# Side-chain substitutions in a minibinder against a Sphingomonadales ACT domain

The target is an ACT domain-containing protein from Sphingomonadales, and the sequence used here may be just one domain of it.

Target sequence: MEASSATGTATFVVTAARCPQLLCRLLGLFAQQDRVVEALSVEARPRGYRAAITIAGIDAQRAEIIEHKMRAIVSVRTVRLRFG

Starting minibinder, 86 residues: MKEYVDKIKGYVDYAGVEEKNGDEILILEHKNEKKMLELFKKVVNNLEVKSIEFEGKGEVKIKINTKDLPEEQKKKLVEIIKEVLN

Co-folded model of the target and the binder:
């Protein structure tokens, strides 16, 4: 079944401790894909950041790989992945 | 922040300030997506803005919530905009 190769819009919601290079590390996960970020937001929180990153044209398997990589970043506390 | 808009209008396609629900939102539009993303990163890393949003779909747009941003940091924001988008 090729359903997992279908592309769509994915939103990654990330909470993290304040880290000067956090945004660069997060966006770097998409750099080799040369994909255009549709939306990006950062909100200050008392204990760090909440970021949301929306990417078009990504399939579920690739999005799940990126979610796993985000969770491996030391300053990252949570990652939620939403499709659509 | 409205008082600084005239200083940045020459660097962008649009600059304006909106006040919503007690927030002060600086809105910037510019055609160069790479420079706007660079601007986004520098604001996050150098200023204590309440929030910042980037939209790359269609006209590239940044919205910065400057509520309670100290005057020194508002001046720094203007300098960062001039530096990145020049």
């Amino acid at each position: 079944m090729e359903a997992s190769s279908a592309t769509g819009t994915a939103t990654f919601v990330v909470t993290a401790a304040r880290c000067p290079q956090l945004l660069c590390r997060l966006l770097g996960l998409f750099a080799q894909q040369d994909r255009v970020v549709e939306a990006l937001s950062v909100e200050a929180r008392p204990r760090g950041y909440r970021a949301a990153i929306t990417i078009a044209g990504i399939d579920a398997q690739r999005a799940e790989i990126i979610e796993h990589k985000m969770r491996a970043i030391v300053s990252v506390r949570t990652v939620r992945l939403r499709f659509g | 922040m409205k008082e600084y808009v005239d200083k940045i209008k020459g660097y962008v396609d649009y600059a304006g300030v909106e006040e919503k629900n007690g927030d002060e939102i600086l809105i910037l539009e510019h055609k160069n997506e790479k420079k706007m993303l660079e601007l986004f990163k520098k604001v996050v890393n150098n200023l204590e803005v309440k929030s910042i949003e980037f939209e790359g779909k269609g006209e590239v747009k940044i919205k910065i919530n400057t509520k309670d941003l100290p005057e020194e940091q508002k001046k720094k924001l203007v300098e960062i905009i001039k530096e990145v988008l020049n």

The site combines a target strand running from E38 to A44 with a neighbouring helical surface that includes L23 and L27. In the starting design, the binder's third strand pairs with that strand through backbone hydrogen bonds, while F40, K41 and V44 of its second helix pack against the target. All structures and outcomes here are computed predictions, not laboratory measurements. Each candidate is built from and compared with the incumbent, the best design so far, and substitution positions always refer to the binder.

## 1. Positions 45 and 53

With N to P at position 45 and E to A at position 53, the candidate is expected to bind about as well as the incumbent. On the helix, proline packs against target P20, which asparagine only grazed. On the strand, alanine stays as marginal to target L40 and S41 as glutamate was. Neither is kept.

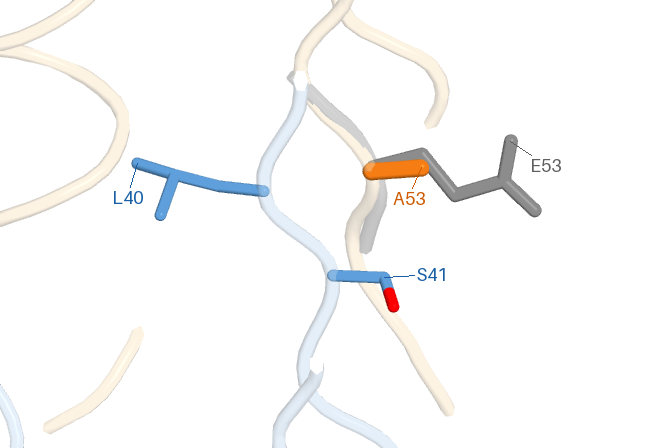
E to A at position 53 near target L40 and S41, with the old side chain gray, the new one orange and target residues blue. Here and below, any dashes link polar atoms that lie close in one sampled model; the text follows the consensus of the predictions, so the two can differ.

## 2. Positions 33 and 37

Substituting E to F at position 33 and L to W at position 37 gives what is expected to be a weaker binder. Both helix positions had little contact. Now F33 packs against target D34 and R35, and W37 against target L27, D34, V37 and L40. However, binder F40 loses target S41 and V42, and binder K41 loses target L23, suggesting that the added bulk displaces the helix. The incumbent stands.

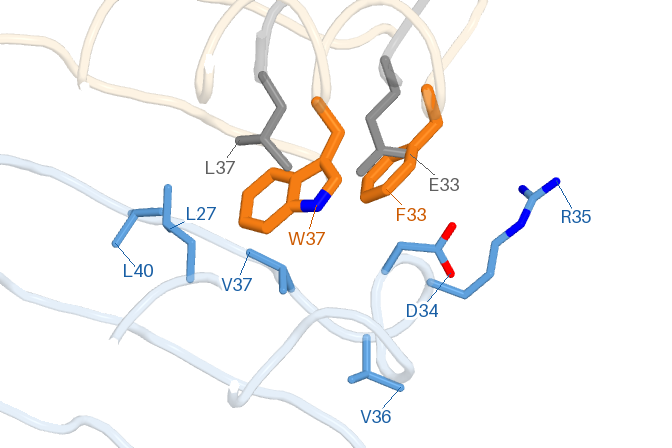
L to W at position 37 and E to F at position 33, with target L27, D34, V37 and L40.

## 3. Positions 33 and 48

A stronger binder is expected from E to R at position 33 together with E to D at position 48. Glutamate 33 only brushed target V37, whereas the long arginine donates a hydrogen bond to its backbone. Loop position 48 makes no stable contact either way, so arginine is the likelier cause, although the pair does not isolate it. Both are carried forward.

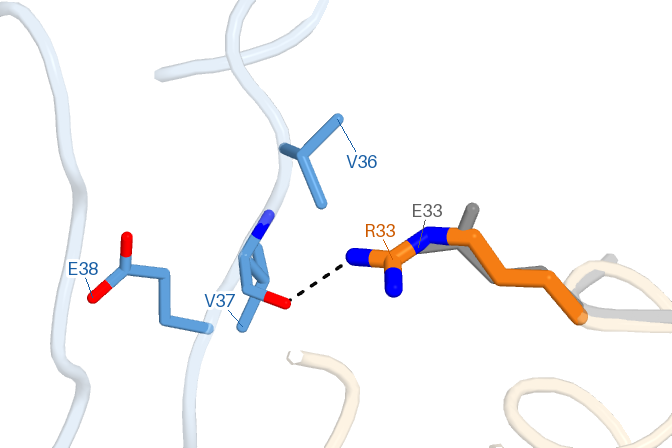
E to R at position 33, beside target V36, V37 and E38.

## 4. Position 45

N to D at position 45 is expected to make a stronger binder. Asparagine lay at the fringe of target P20, while the similarly sized but charged aspartate hydrogen-bonds to target Q21. Further along the helix, binder K34 gains packing against target D34, and binder K41 packs against target C24 and hydrogen-bonds to target Q33. The new anchor may seat the whole helix better, and this candidate becomes the incumbent.

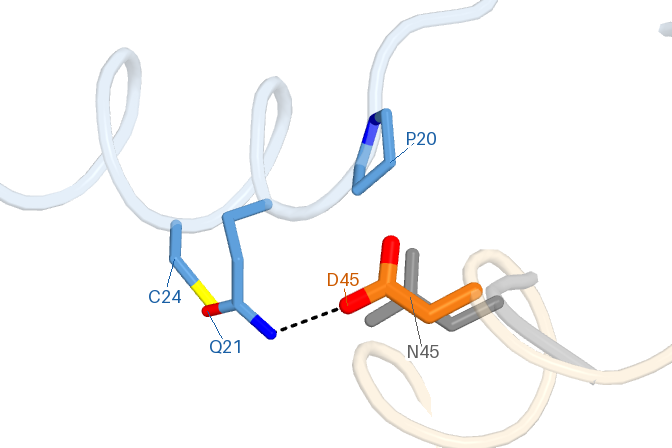
N to D at position 45, with target P20, Q21 and C24.

## 5. Positions 40 and 53

Predicted binding is essentially unchanged by F to L at position 40 and E to D at position 53. The leucine retains phenylalanine's packing against target L23 and L40 but gives up target S41 and V42. Meanwhile, the aspartate packs against and hydrogen-bonds to target S41, which glutamate scarcely reached. Loss and gain may cancel, and the incumbent remains.

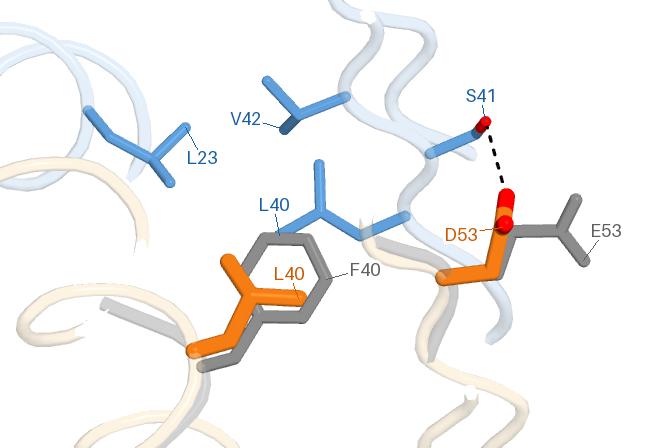
F to L at position 40 and E to D at position 53, with target L23, L40, S41 and V42.

## 6. Position 50

After K to R at position 50, the candidate is expected to be a comparable binder. Either residue pairs with target A44 through the backbone, which plausibly leaves the side chain unimportant. Binder D45 loses its hydrogen bond to target Q21 without an evident penalty. Lysine stays.

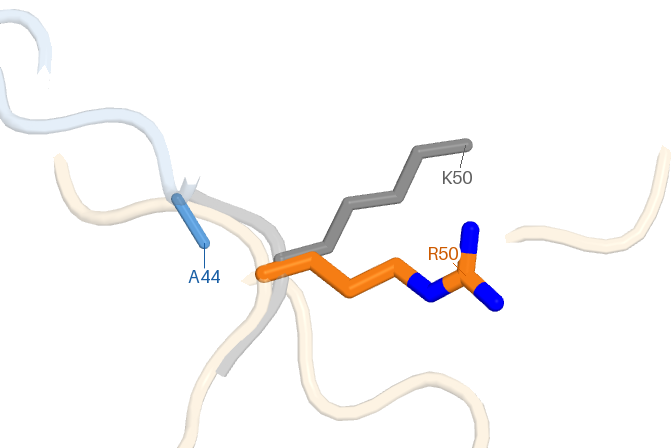
K to R at position 50, opposite target A44.

## 7. Positions 37 and 53

The candidate with L to T at position 37 and E to Q at position 53 is expected to be a much weaker binder. Leucine packed against target D34, but the shorter, more polar threonine makes no lasting contact. Although glutamine packs against target S41, binder R33 and K34 lose target D34, and binder K41 loses its bond to target Q33. The helix appears to loosen, but either substitution could be responsible, and both are dropped.

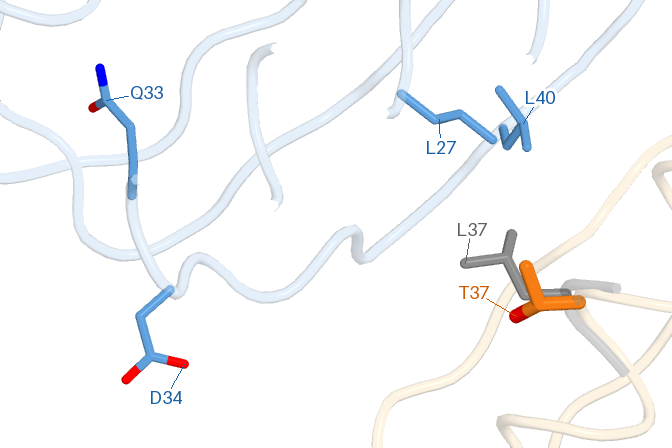
L to T at position 37, with target L27, Q33, D34 and L40.

## 8. Position 55

E to L at position 55 leaves expected binding about level. Both side chains only skim target E38, so this strand position probably contributes little. The incumbent is retained.

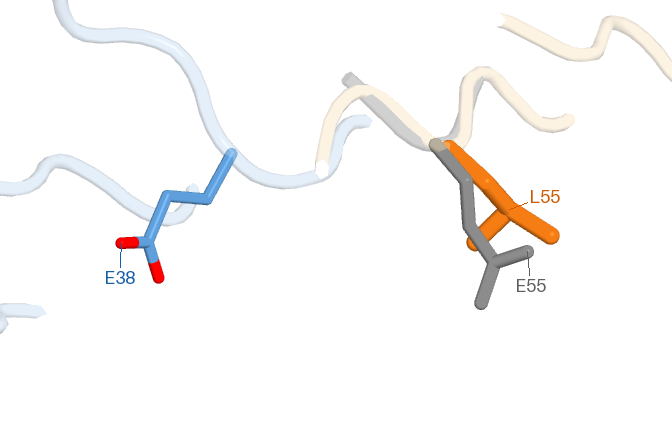
E to L at position 55, near target E38.

## 9. Positions 53 and 54

Combining E to Q at position 53 with F to I at position 54 is expected to yield a far weaker binder. Glutamine again packs against target S41. Isoleucine preserves phenylalanine's packing and backbone bond with target L40 but loses target V37. Binder E55 gains target A39 and binder K57 forms a salt bridge with target E38, yet the helix sheds the same contacts as in candidate 7. The shared glutamine is therefore suspect, though never tested alone. Neither substitution is kept.

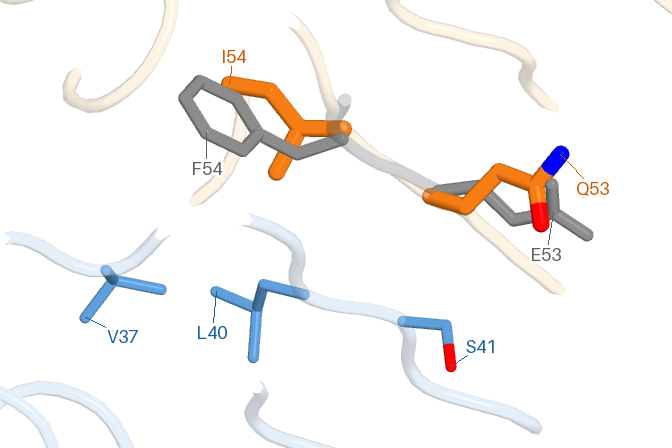
F to I at position 54 and E to Q at position 53, with target V37, L40 and S41.

## 10. Position 41

A weaker binder is expected from K to Y at position 41. Tyrosine keeps the packing against target C24 and L27 and adds L23, but forfeits lysine's hydrogen bond to target Q33. Binder K34 and D45 also lose their contacts with target D34 and Q21. Lysine, which stays, seems better suited because it combines a nonpolar stem with a flexible polar tip.

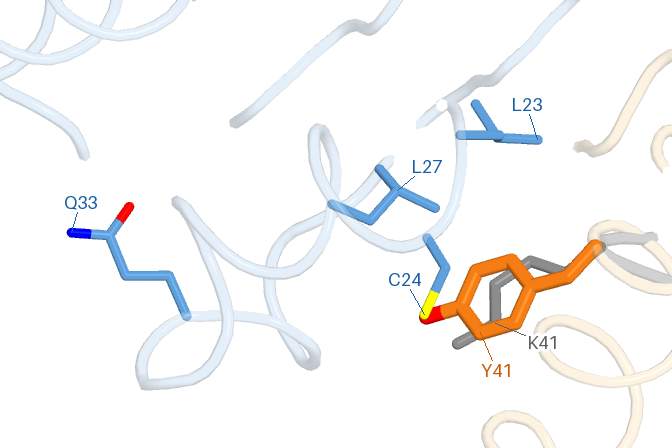
K to Y at position 41, with target L23, C24, L27 and Q33.

## 11. Positions 40 and 54

With F to V at position 40 and F to L at position 54, the candidate is expected to be a stronger binder. Of the first phenylalanine's packing partners, valine retains only target L40. Leucine keeps the backbone bond to target L40 but loses the second phenylalanine's packing there and at target V37. Binder E53 now packs against target S41, while binder G56 loses its backbone bond to target E38. These contacts do not explain the gain, though smaller side chains might let the surfaces fit more comfortably. Both substitutions enter the incumbent.

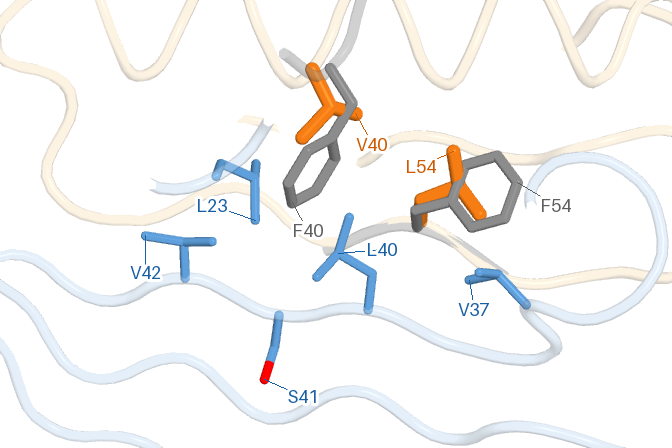
F to L at position 54 and F to V at position 40, with target L23, V37, L40, S41 and V42.

## 12. Position 33

R to V at position 33 is expected to produce a weaker binder. Arginine hydrogen-bonds to the backbone of target D34 and V37, which the short, nonpolar valine cannot do. Binder L37 and K41 also lose target Q33, and new contacts from binder G56 and K57 to target E38 apparently fail to compensate. Arginine is retained.

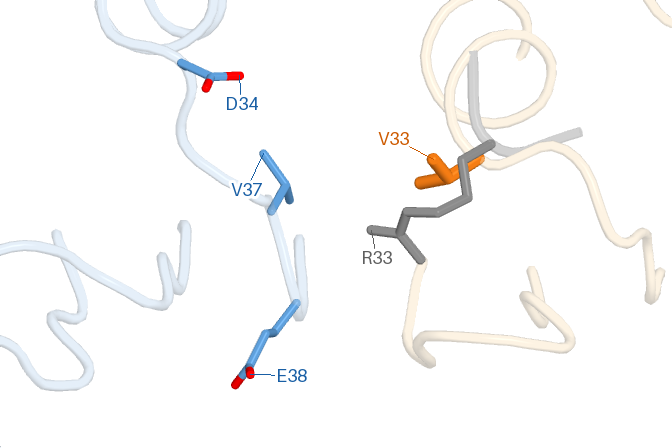
R to V at position 33, with target D34, V37 and E38.

## 13. Position 45

Reverting D to N at position 45 gives what is expected to be a much weaker binder. Aspartate's hydrogen bond to the backbone of target Q21 gives way to glancing contact with P20 and Q21. Binder R33 and K34 lose target D34, and binder L37 loses target Q33. The carboxylate, a better acceptor than the amide, seems to help position the entire helix, and it stays.

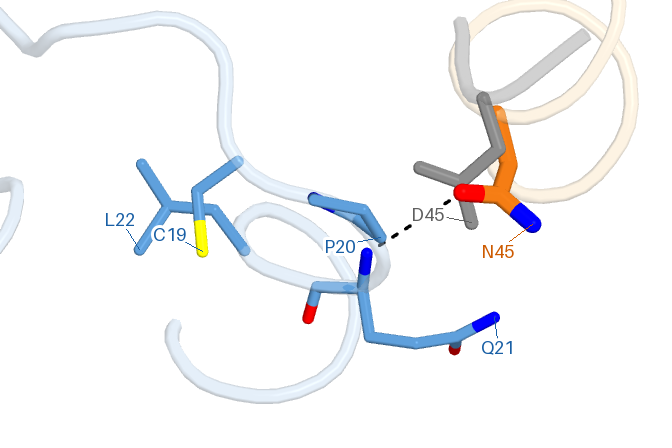
D to N at position 45, with target C19, P20, Q21 and L22.

## 14. Position 33

The candidate carrying R to E at position 33 is expected to be a far weaker binder. Glutamate loses arginine's backbone bonds and finds no stable partner, while binder K34, L37 and K41 lose packing against target D34, Q33 and L23, respectively. Binder G56 and K57 again gain target E38. Repulsion from acidic target D34 and E38 may explain why glutamate fares worse than valine. The incumbent holds.

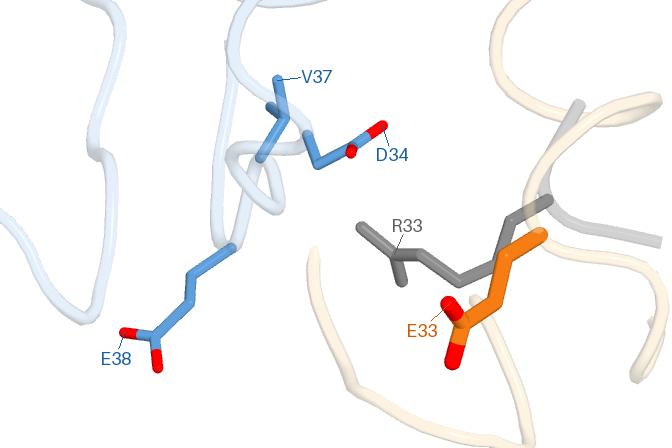
R to E at position 33, with target D34, V37 and E38.

## 15. Positions 10 and 45

A much weaker binder is expected when G to K at position 10 accompanies D to N at position 45. Position 10, in the first helix, has no steady target contact with either residue. Asparagine again loses the bond to target Q21, and the helix losses of candidate 13 recur, so it is probably sufficient to explain the outcome. Both are discarded.

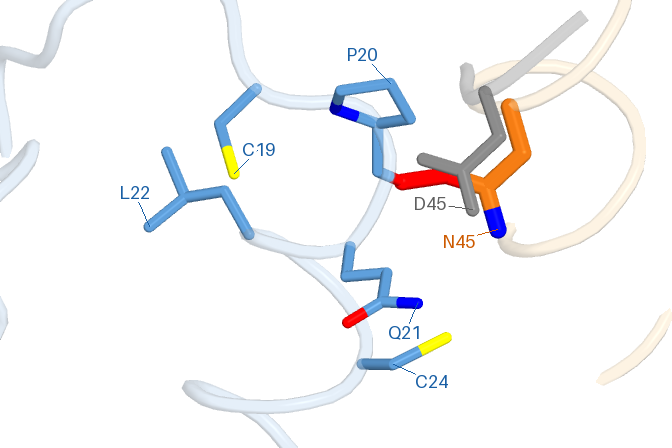
D to N at position 45, with target C19, P20, Q21, L22 and C24.

## 16. Position 51

S to W at position 51 is expected to make a weaker binder. Serine only grazed target V42 and E43, whereas tryptophan packs against E43. However, binder R33 and K34 lose target D34, and binder L37 loses target Q33. A large ring on the strand may tilt the binder at the helix's expense, so serine remains.

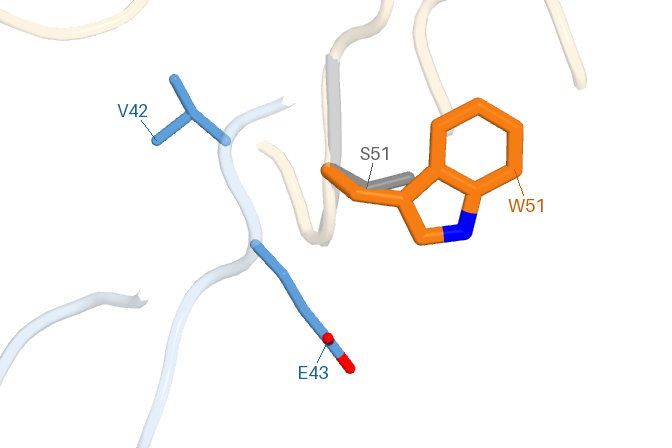
S to W at position 51, with target V42 and E43.

## 17. Position 53

With E to Y at position 53, the candidate is expected to be a weaker binder. Tyrosine packs against target S41 just as glutamate did, and binder L37 loses target Q33. The ring gains no new partner, but the contacts offer little further explanation. Glutamate is kept.

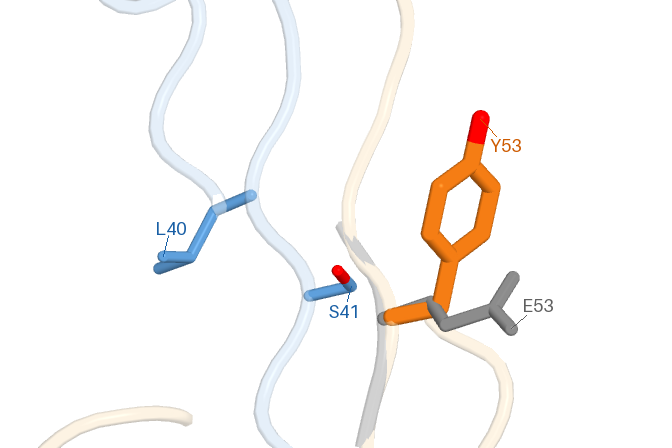
E to Y at position 53, with target L40 and S41.

## 18. Positions 52 and 56

Together, I to W at position 52 and G to K at position 56 are expected to give a far weaker binder. Isoleucine paired with the backbone of target V42, and glycine lay loosely beside target E38. The candidate cannot be placed on the target with confidence, so its contacts are unknown. Tryptophan might crowd the interface, or lysine might restrict the loop. Neither is adopted.

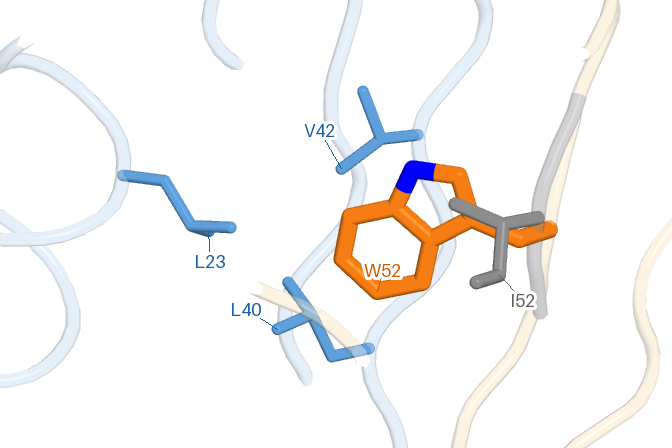
I to W at position 52, with target L23, L40 and V42.

## The resulting design

The best design overall is candidate 11, which differs from the start by R33, V40, D45, D48 and L54. Its interface is modelled with confidence, and it is expected to be a far stronger binder than the starting design.

Final sequence: MKEYVDKIKGYVDYAGVEEKNGDEILILEHKNRKKMLELVKKVVDNLDVKSIELEGKGEVKIKINTKDLPEEQKKKLVEIIKEVLN

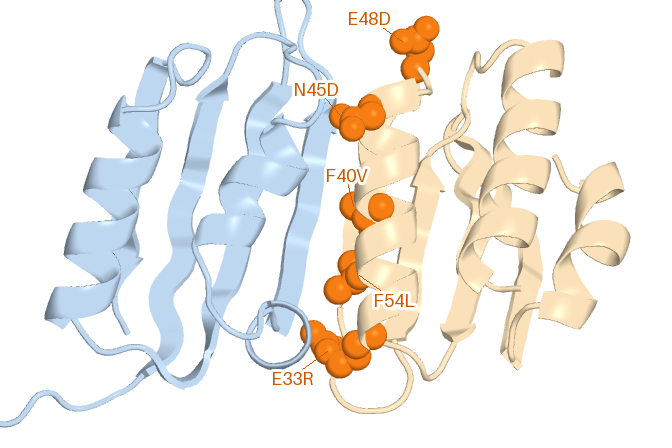
The whole final complex, with the target pale blue, the binder pale orange and side chains that differ from the start as orange spheres.

## What the target wants from a binder

The predictions favor a paired strand beside a helix anchored by polar contacts at both ends. Binder positions 50, 52 and 54 supply backbone bonds to target A44, V42 and L40, with binder K57 adding a salt bridge to target E38. On the helix, the clearest preferences are arginine at 33, donating to the backbone of target D34 and V37, and aspartate at 45, accepting from the backbone of target Q21. Between them, lysine at 41 both packs and hydrogen-bonds to target Q33, while binder L37 and V44 provide modest nonpolar packing. Valine at 40 and leucine at 54 are favored as a pair over phenylalanines.

The predictions disfavor valine and especially glutamate at 33, asparagine at 45, and new aromatic side chains at 41, 51 and 53. Aromatics at 33, 37 and 52, threonine at 37, glutamine at 53, isoleucine at 54 and lysine at 56 also warrant caution, although they were tested only in pairs. Extra local packing repeatedly fails to improve predicted binding when the helix loses contacts elsewhere.